Student: The target is a bacterial SH3 domain-containing protein: MQALITTAHHTDYPNPIAFRAGERVSIGHEDDEFPCWVRTLTADGNEGWAPLSLLTLAAEGEALAQQDYTARELDVVVGERVRVERELAGWLWAHNEAGQSGWIPASAIAPVS

The starting antibody Fv, numbered sequentially along each chain, is: VH: QVQLQESGPGLVKPSETLSLTCTVSGFSVSSSNWHWVRQAPGKGLEWLGVIIADGPTVYNTPFTSRLTISVDTSKNQFSLKLSSVTAADTAVYYCARGLKSGDLHWGQGTLVTVSS VL: EIVLTQSPDFQSVTPKEKVTITCRASQSVSRFLHWYQQKPDQSPKLLIKHASTLESGIPSRFSGSGSGTDFTLTINSLEAEDAATYYCQQSFTLPFTFGQGTKLEIK

The two are predicted to dock like this:
């Protein structure tokens, strides 16, 4: 889906978590209001939020990653066009025209036309 | 080096349409975002709207019924039309290029007076 | 719409003094806040972009700070050519908006 950025987004997230399919991760609290994102600790000691839908729960506090994931965010400015690939829990995985990709808040876009 | 020059009539009668053109030099008009901003004499700056490359326009709310911004790629120009003008539309009109950082690169401005 | 409120509206200043101008946004604009100088009969000239980044060719006596809702433009050791009107502008969301302006005059 093509979308126009009408509200900018800037990330100060210099080391986003990532994992690959088959990797074991430690998990903590789900988001209190809607359990779509879970606090996740990867084996390298990095910590961040990941979608619960990408994880198969195992022993208490542990999960197995079902697919590759990164929490990388995309910086966007007003007037940019992006291609939206998917949506998870209020965030969009988007591609800019320079070939960069990452998460942006759903609030950053307005429908074209 | 990108240069912007506004042109058009300096005097427009009330109820008529104000029409201005911004000529772009040193850069393709289809490759950037283009803004119009105005400034009434002795007053502050008022953003009118933007045309996003060769795509959509977004107008400031008070102007949505009266304002049209368009691009002419063959002349490397973009234009403003403001219909049904009154004395309140008397201002210096600036065209501007929208930069990636969100700031504006301004033309020289042209005074338009709305008077009987 | 995001309202930008500058303070003061007007200030008469003596050369060599430090001048501070503030811009307050009605909601967060992150770092997407820019400062312009406008002299009589001229178009606005960019001084500071992204709250604190000095534009090339602008004297180092100008600096900017802040993020979110509260921003400051500082002129360290004012010079006579700095008499002008100063505007902040946000590019966080459409429509773009400007502060009402701060006019500096030399005593």

Tutor: All structures and binding changes here are computed predictions, not measurements.

Student: True or false: heavy-chain Lys100Ser + light-chain Phe32Ser is predicted to bind less tightly than the starting design, our template.

Tutor: True, far less tightly. In the template, light-chain Phe32 in CDR-L1 rests against target Ala8, His10 and Val77, while heavy-chain Lys100 in CDR-H3 grazes that valine. The mutant cannot be placed reliably. Losing the aromatic ring may matter, but the two replacements cannot be separated.

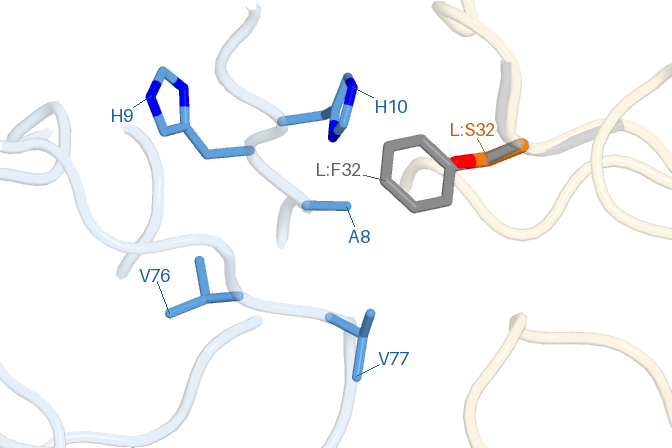
Light-chain Phe32Ser is overlaid on the template's pose, with the old side chain gray, the new one orange, and target Ala8, His9, His10, Val76 and Val77 blue. Throughout, dashed lines are the polar contacts of just the one model drawn; the text follows the consensus of the predictions, so the two can differ.

Student: Is light-chain Phe96Trp expected to keep, gain or lose binding?

Tutor: It is likely to keep it. Either ring at this CDR-L3 position lies against target Val78, and light-chain Phe32 adds contact with target His9. The larger ring brings no clear benefit, so the template stays.

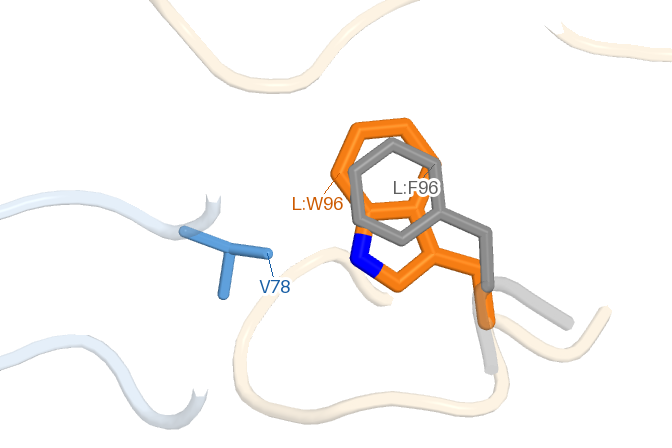
Light-chain Phe96Trp is shown beside target Val78.

Student: How does light-chain Phe32Tyr + Thr93Phe affect the computed favorability of binding?

Tutor: It drops sharply. Light-chain Thr93 in CDR-L3 hydrogen-bonds to target Thr7 and the backbone of target Thr6. A phenylalanine side chain can make neither bond, a plausible cost, though the mutant has no dependable pose and the tyrosine may contribute.

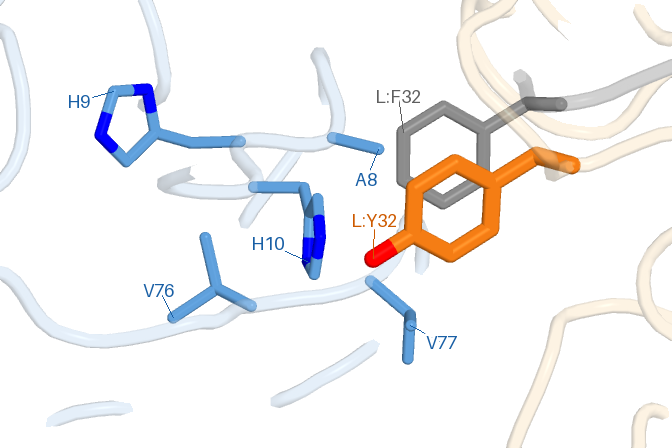
Light-chain Phe32Tyr appears with target Ala8, His9, His10, Val76 and Val77.

Student: True or false: heavy-chain Asn33Ile + light-chain Leu94Gln weakens predicted binding.

Tutor: True, greatly. Heavy-chain Asn33 in CDR-H1 brushes target Val78 and Gly79. Light-chain Leu94 packs against that valine and shares a backbone hydrogen bond with target Thr6. Polar glutamine may suit the valine poorly, but the mutant's placement is too uncertain to tell.

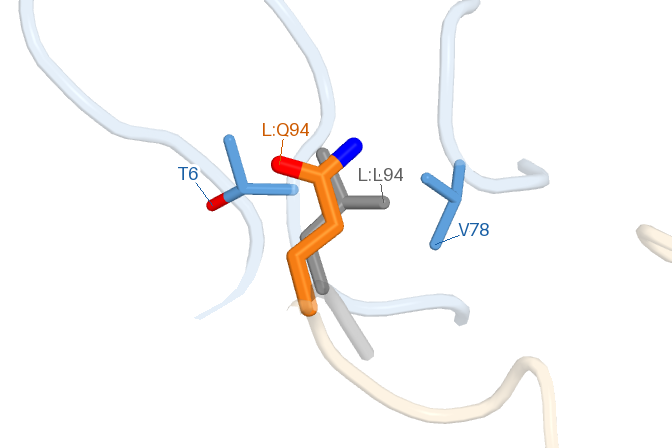
Light-chain Leu94Gln is laid onto the template's pose near target Thr6 and Val78.

Student: Should heavy-chain Ile52Phe keep, gain or lose binding?

Tutor: It is predicted to gain, and becomes the template. Both residues at this CDR-H2 position contact target Leu4 and Gly79, and the broad ring perhaps covers them more fully. Light-chain Phe32 also picks up target His9.

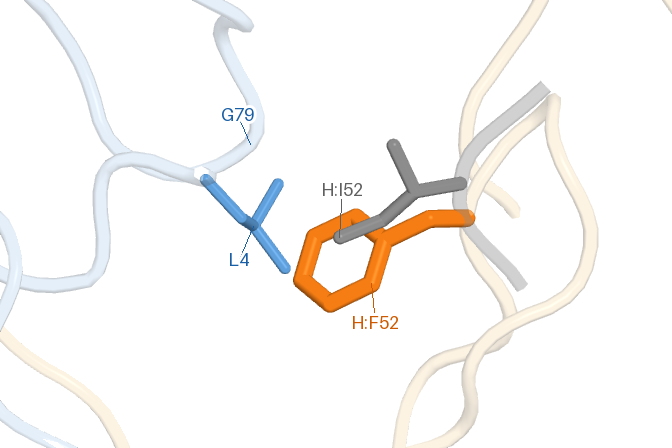
Heavy-chain Ile52Phe is shown with target Leu4 and Gly79.

Student: What does light-chain Ser91Asp do to the modelled favorability of binding?

Tutor: It falls steeply. The serine, in CDR-L3, only skims target Ala8 and Val78, and no trustworthy pose emerges with aspartate. A charge near these nonpolar residues may be costly in this template.

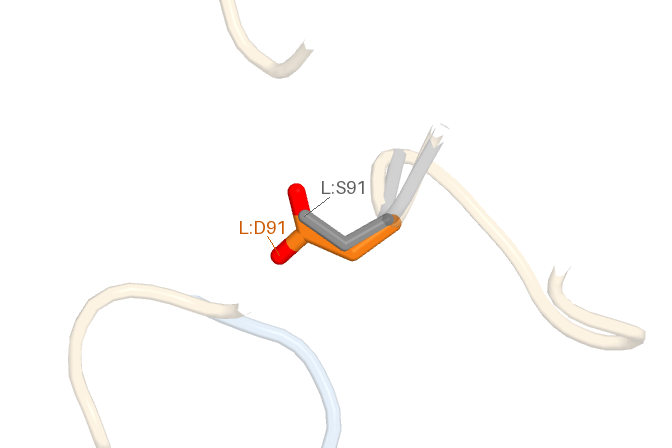
Light-chain Ser91Asp is overlaid on the template's pose, with no target residue close enough to draw.

Student: True or false: heavy-chain Lys100Phe is expected to bind less tightly than the template.

Tutor: True, by a wide margin. The lysine's faint contact with target Val77 does not explain so large a loss, and the mutant gives no reliable complex to inspect.

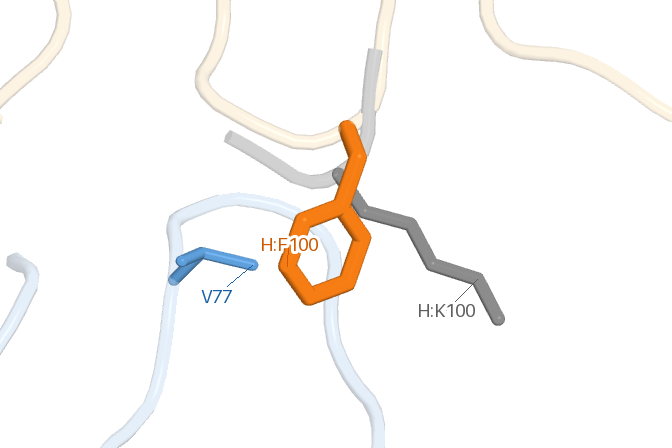
Heavy-chain Lys100Phe appears beside target Val77.

Student: Is light-chain Phe32Tyr + Leu94Tyr expected to keep, gain or lose binding?

Tutor: It is likely to lose a great deal. Light-chain Phe32 now covers target Ala8, His9 and His10, and light-chain Leu94 meets target Val78. Bulkier, more polar tyrosines might fit either spot badly, but their contacts are unresolved.

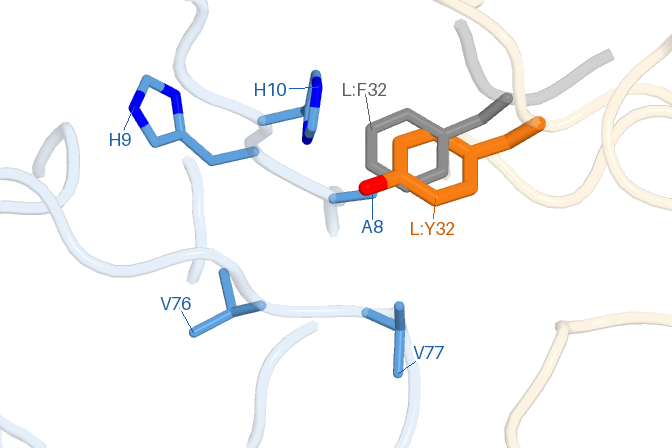
Light-chain Phe32Tyr is drawn among target Ala8, His9, His10, Val76 and Val77.

Student: How does predicted binding respond to light-chain Ser91Asp + Phe96Tyr?

Tutor: It becomes much less favorable. Both replacements add polarity near hydrophobic target Val78, and no convincing pose results. The aspartate alone already does badly in this template, so we learn little about the tyrosine.

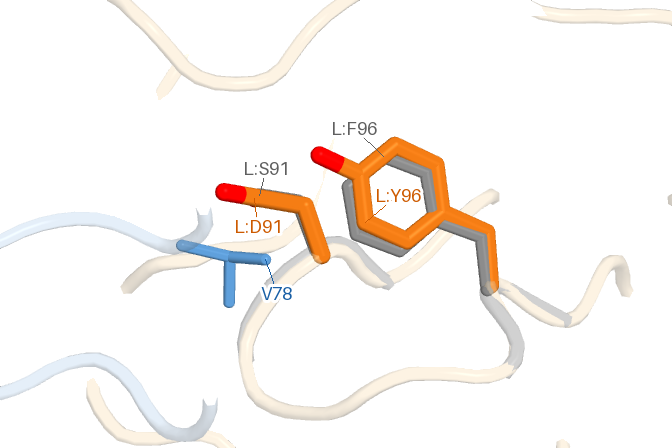
Light-chain Ser91Asp + Phe96Tyr is laid onto the template's pose beside target Val78.

Student: True or false: heavy-chain Gly98Gln + light-chain Phe92Tyr lowers predicted affinity.

Tutor: False; it is predicted to bind more tightly and becomes the template. Heavy-chain Gly98 in CDR-H3 has no lasting target contact, whereas glutamine is long enough to hydrogen-bond to the backbone of target Val78. Light-chain Tyr92 keeps the phenylalanine's packing against target Thr7 and Ala8 and its backbone bond to the latter. Light-chain Leu94 also reaches target Val112. The new hydrogen bond is a plausible cause, though neither replacement is tested alone.

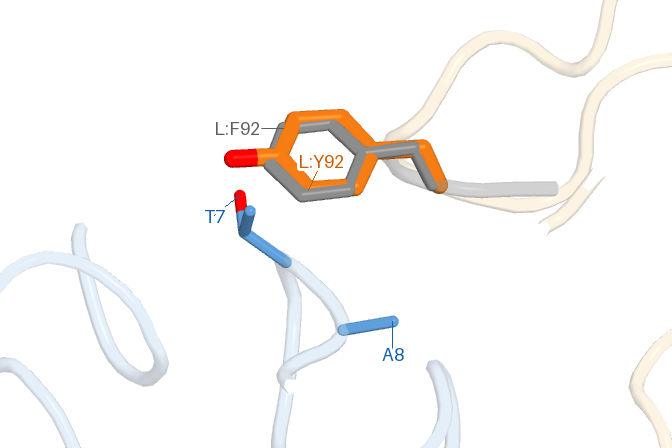
Light-chain Phe92Tyr is shown with target Thr7 and Ala8.

Student: Should light-chain Arg31Phe + Phe32Tyr keep, gain or lose binding?

Tutor: A large loss is predicted. Light-chain position 31 still leans on target His10, but light-chain Tyr32 contacts target Ala8 and Val77, giving up both histidines. New contacts between light-chain Leu94 and target Thr6 apparently do not compensate.

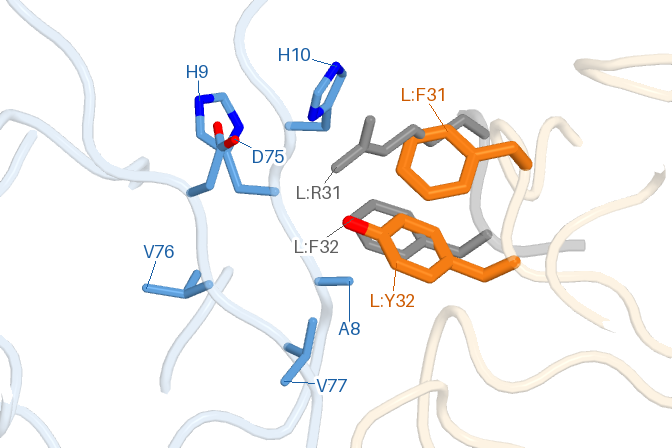
Light-chain Arg31Phe + Phe32Tyr appears with target Ala8, His9, His10, Asp75, Val76 and Val77.

Student: How is computed favorability affected by light-chain Ser30Phe + Ser91Tyr?

Tutor: It goes far down. In the light chain, position 30 trades a glancing contact with target His10 for one with target Asp12, while position 91 still hardly reaches target Ala8 and Val78. Light-chain Arg31 loses target His10, and light-chain Leu94 loses target Val112 while bonding to target Thr6. The added bulk seems to disturb neighbors without packing well itself.

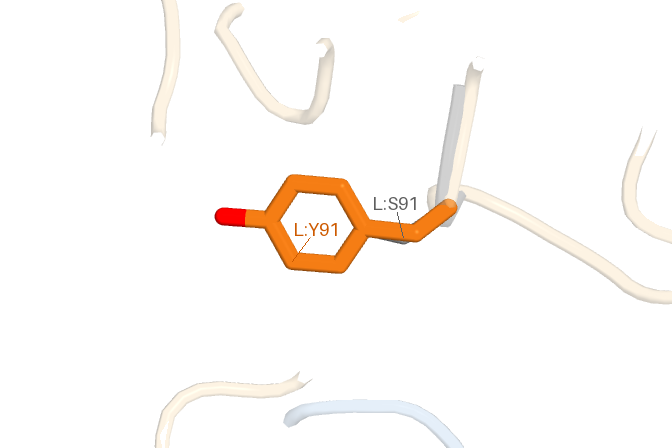
Light-chain Ser91Tyr is shown with no target residue near enough to draw.

Student: True or false: light-chain Phe32Tyr alone is predicted to bind less tightly than the template.

Tutor: True. Tyrosine keeps the packing against target Ala8, His9 and His10, adds target Val77, and hydrogen-bonds to the backbones of target His9 and Val76. These contacts do not explain the loss; perhaps stripping water from the hydroxyl costs more than the bonds repay.

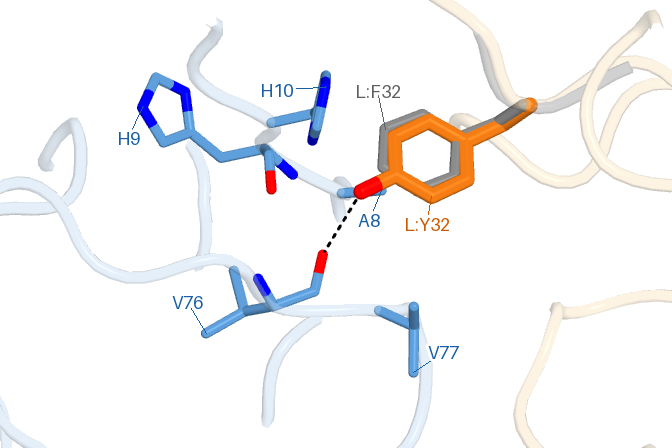
Light-chain Phe32Tyr is shown near target Ala8, His9, His10, Val76 and Val77.

Student: Is heavy-chain Gln98Phe + light-chain Phe32Met expected to keep, gain or lose binding?

Tutor: It is likely to lose heavily. Heavy-chain Phe98 only grazes target Val78, without glutamine's hydrogen bond. Light-chain Met32 keeps target Ala8 but neither histidine, and light-chain Leu94 loses target Val112. Either replacement could be responsible.

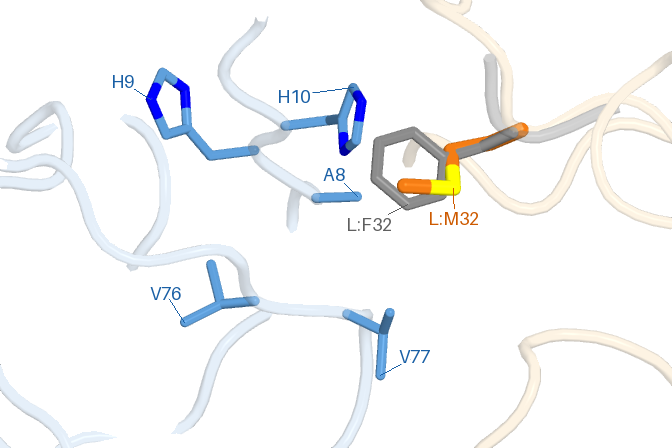
Light-chain Phe32Met appears with target Ala8, His9, His10, Val76 and Val77.

Student: What happens to modelled favorability with light-chain Ser30Tyr + Tyr92Met?

Tutor: It declines sharply. Light-chain Met92 holds target Ala8 but loses the ring's contact with target Thr7. Light-chain Tyr30 settles against target His10, possibly displacing its neighbors: light-chain Arg31 loses that residue, and light-chain Phe32 exchanges both histidines for target Val77. Added contacts from light-chain Leu94 to target Thr6 seem insufficient.

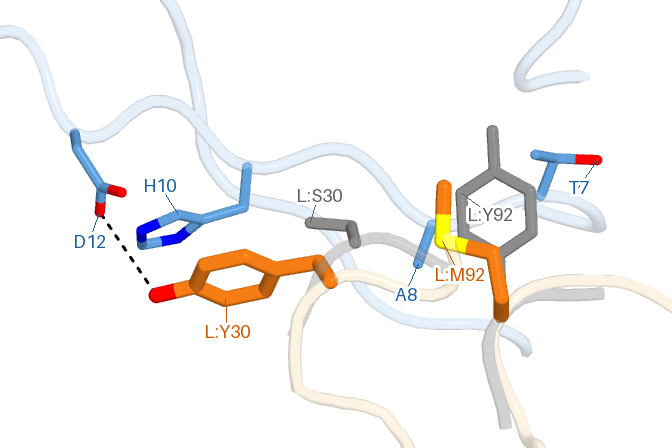
Light-chain Ser30Tyr + Tyr92Met is drawn with target Thr7, Ala8, His10 and Asp12.

Student: True or false: heavy-chain Asp54Glu + light-chain Ser91Asp weakens predicted binding.

Tutor: False; predicted binding tightens, and this becomes the template. Heavy-chain Asp54 in CDR-H2 forms a salt bridge with target Arg81. Glutamate scarcely meets that arginine, which instead hydrogen-bonds to the backbone of heavy-chain Gly55. Light-chain Asp91, like serine, just skims target Ala8 and Val78. The contacts do not clearly explain the gain. Given its earlier losses, this aspartate's effect may depend on the accompanying glutamate or the changed template.

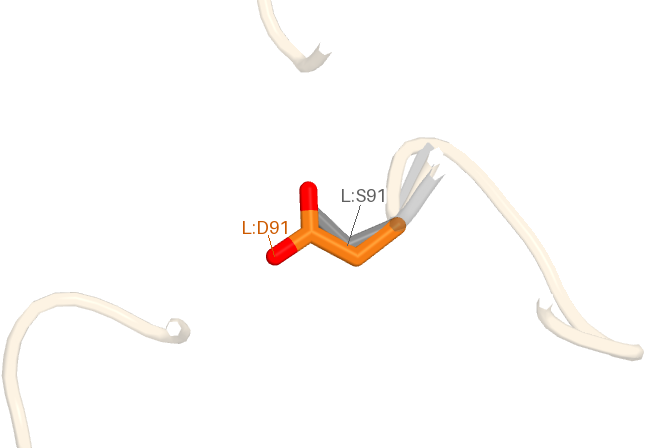
Light-chain Ser91Asp is shown without target residues, none being close enough to draw.

Student: Should heavy-chain Phe52His + Ala53Asp keep, gain or lose binding?

Tutor: It is predicted to lose binding. Histidine still contacts target Leu4 and Gly79, and aspartate makes a salt bridge to target Arg81 in place of alanine's backbone hydrogen bond. However, heavy-chain Val58 loses target Val112, and light-chain Arg31 loses a hydrogen bond to target His10. The more polar ring may also suit the leucine less well.

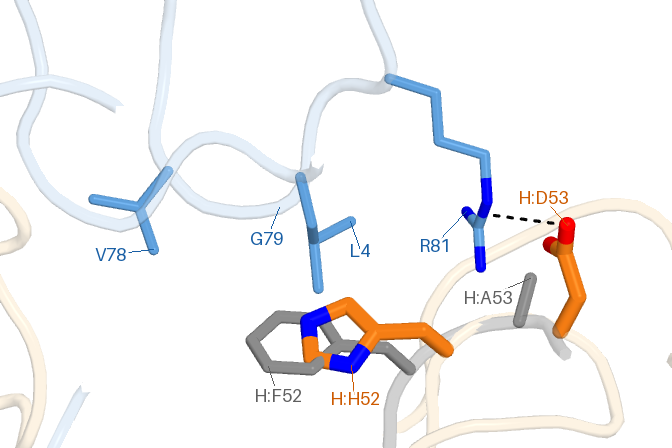
Heavy-chain Phe52His + Ala53Asp appears with target Leu4, Val78, Gly79 and Arg81.

Student: Which design is best overall?

Tutor: The one carrying heavy-chain Ile52Phe + Asp54Glu + Gly98Gln and light-chain Ser91Asp + Phe92Tyr. Its predicted binding is far better than the starting design's, with moderate confidence in the modelled interface. Its sequence is: VH: QVQLQESGPGLVKPSETLSLTCTVSGFSVSSSNWHWVRQAPGKGLEWLGVIFAEGPTVYNTPFTSRLTISVDTSKNQFSLKLSSVTAADTAVYYCARQLKSGDLHWGQGTLVTVSS VL: EIVLTQSPDFQSVTPKEKVTITCRASQSVSRFLHWYQQKPDQSPKLLIKHASTLESGIPSRFSGSGSGTDFTLTINSLEAEDAATYYCQQDYTLPFTFGQGTKLEIK

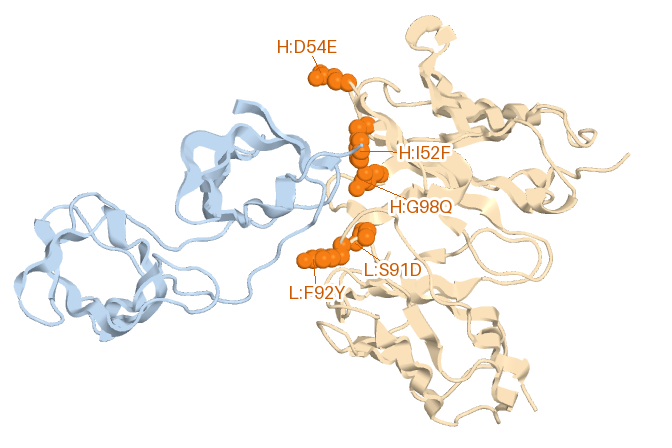
The final complex shows the target in pale blue and the binder in pale orange, with side chains that differ from the start as orange spheres.

Student: What does this target want from a binder?

Tutor: The predictions favor aromatic and hydrophobic packing supported by hydrogen bonds, often to the target's backbone. In the light chain, that means Phe32 against target Ala8, His9 and His10, with Arg31 also engaging the last of these. It also means an aromatic ring at position 92 over target Thr7 and Ala8, small polar Thr93 bonding to target Thr6 and Thr7, and Leu94 with phenylalanine or tryptophan at 96 against target Val78.

In the heavy chain, they favor Phe52 over target Leu4 and Gly79, the amides of Gln98 and Asn33 bonding to the backbones of target Val78 and Gly79 respectively, and the CDR-H2 backbone holding target Arg81.

They disfavor tyrosine at light-chain 32, despite its extra contacts, and phenylalanine at heavy-chain 100. Large rings at light-chain 30, 91 or 93 and polar residues at light-chain 94 also look risky, though that evidence comes only from paired replacements. Light-chain Asp91 is favored only in the final combination, so it should not be assumed to transfer to another template.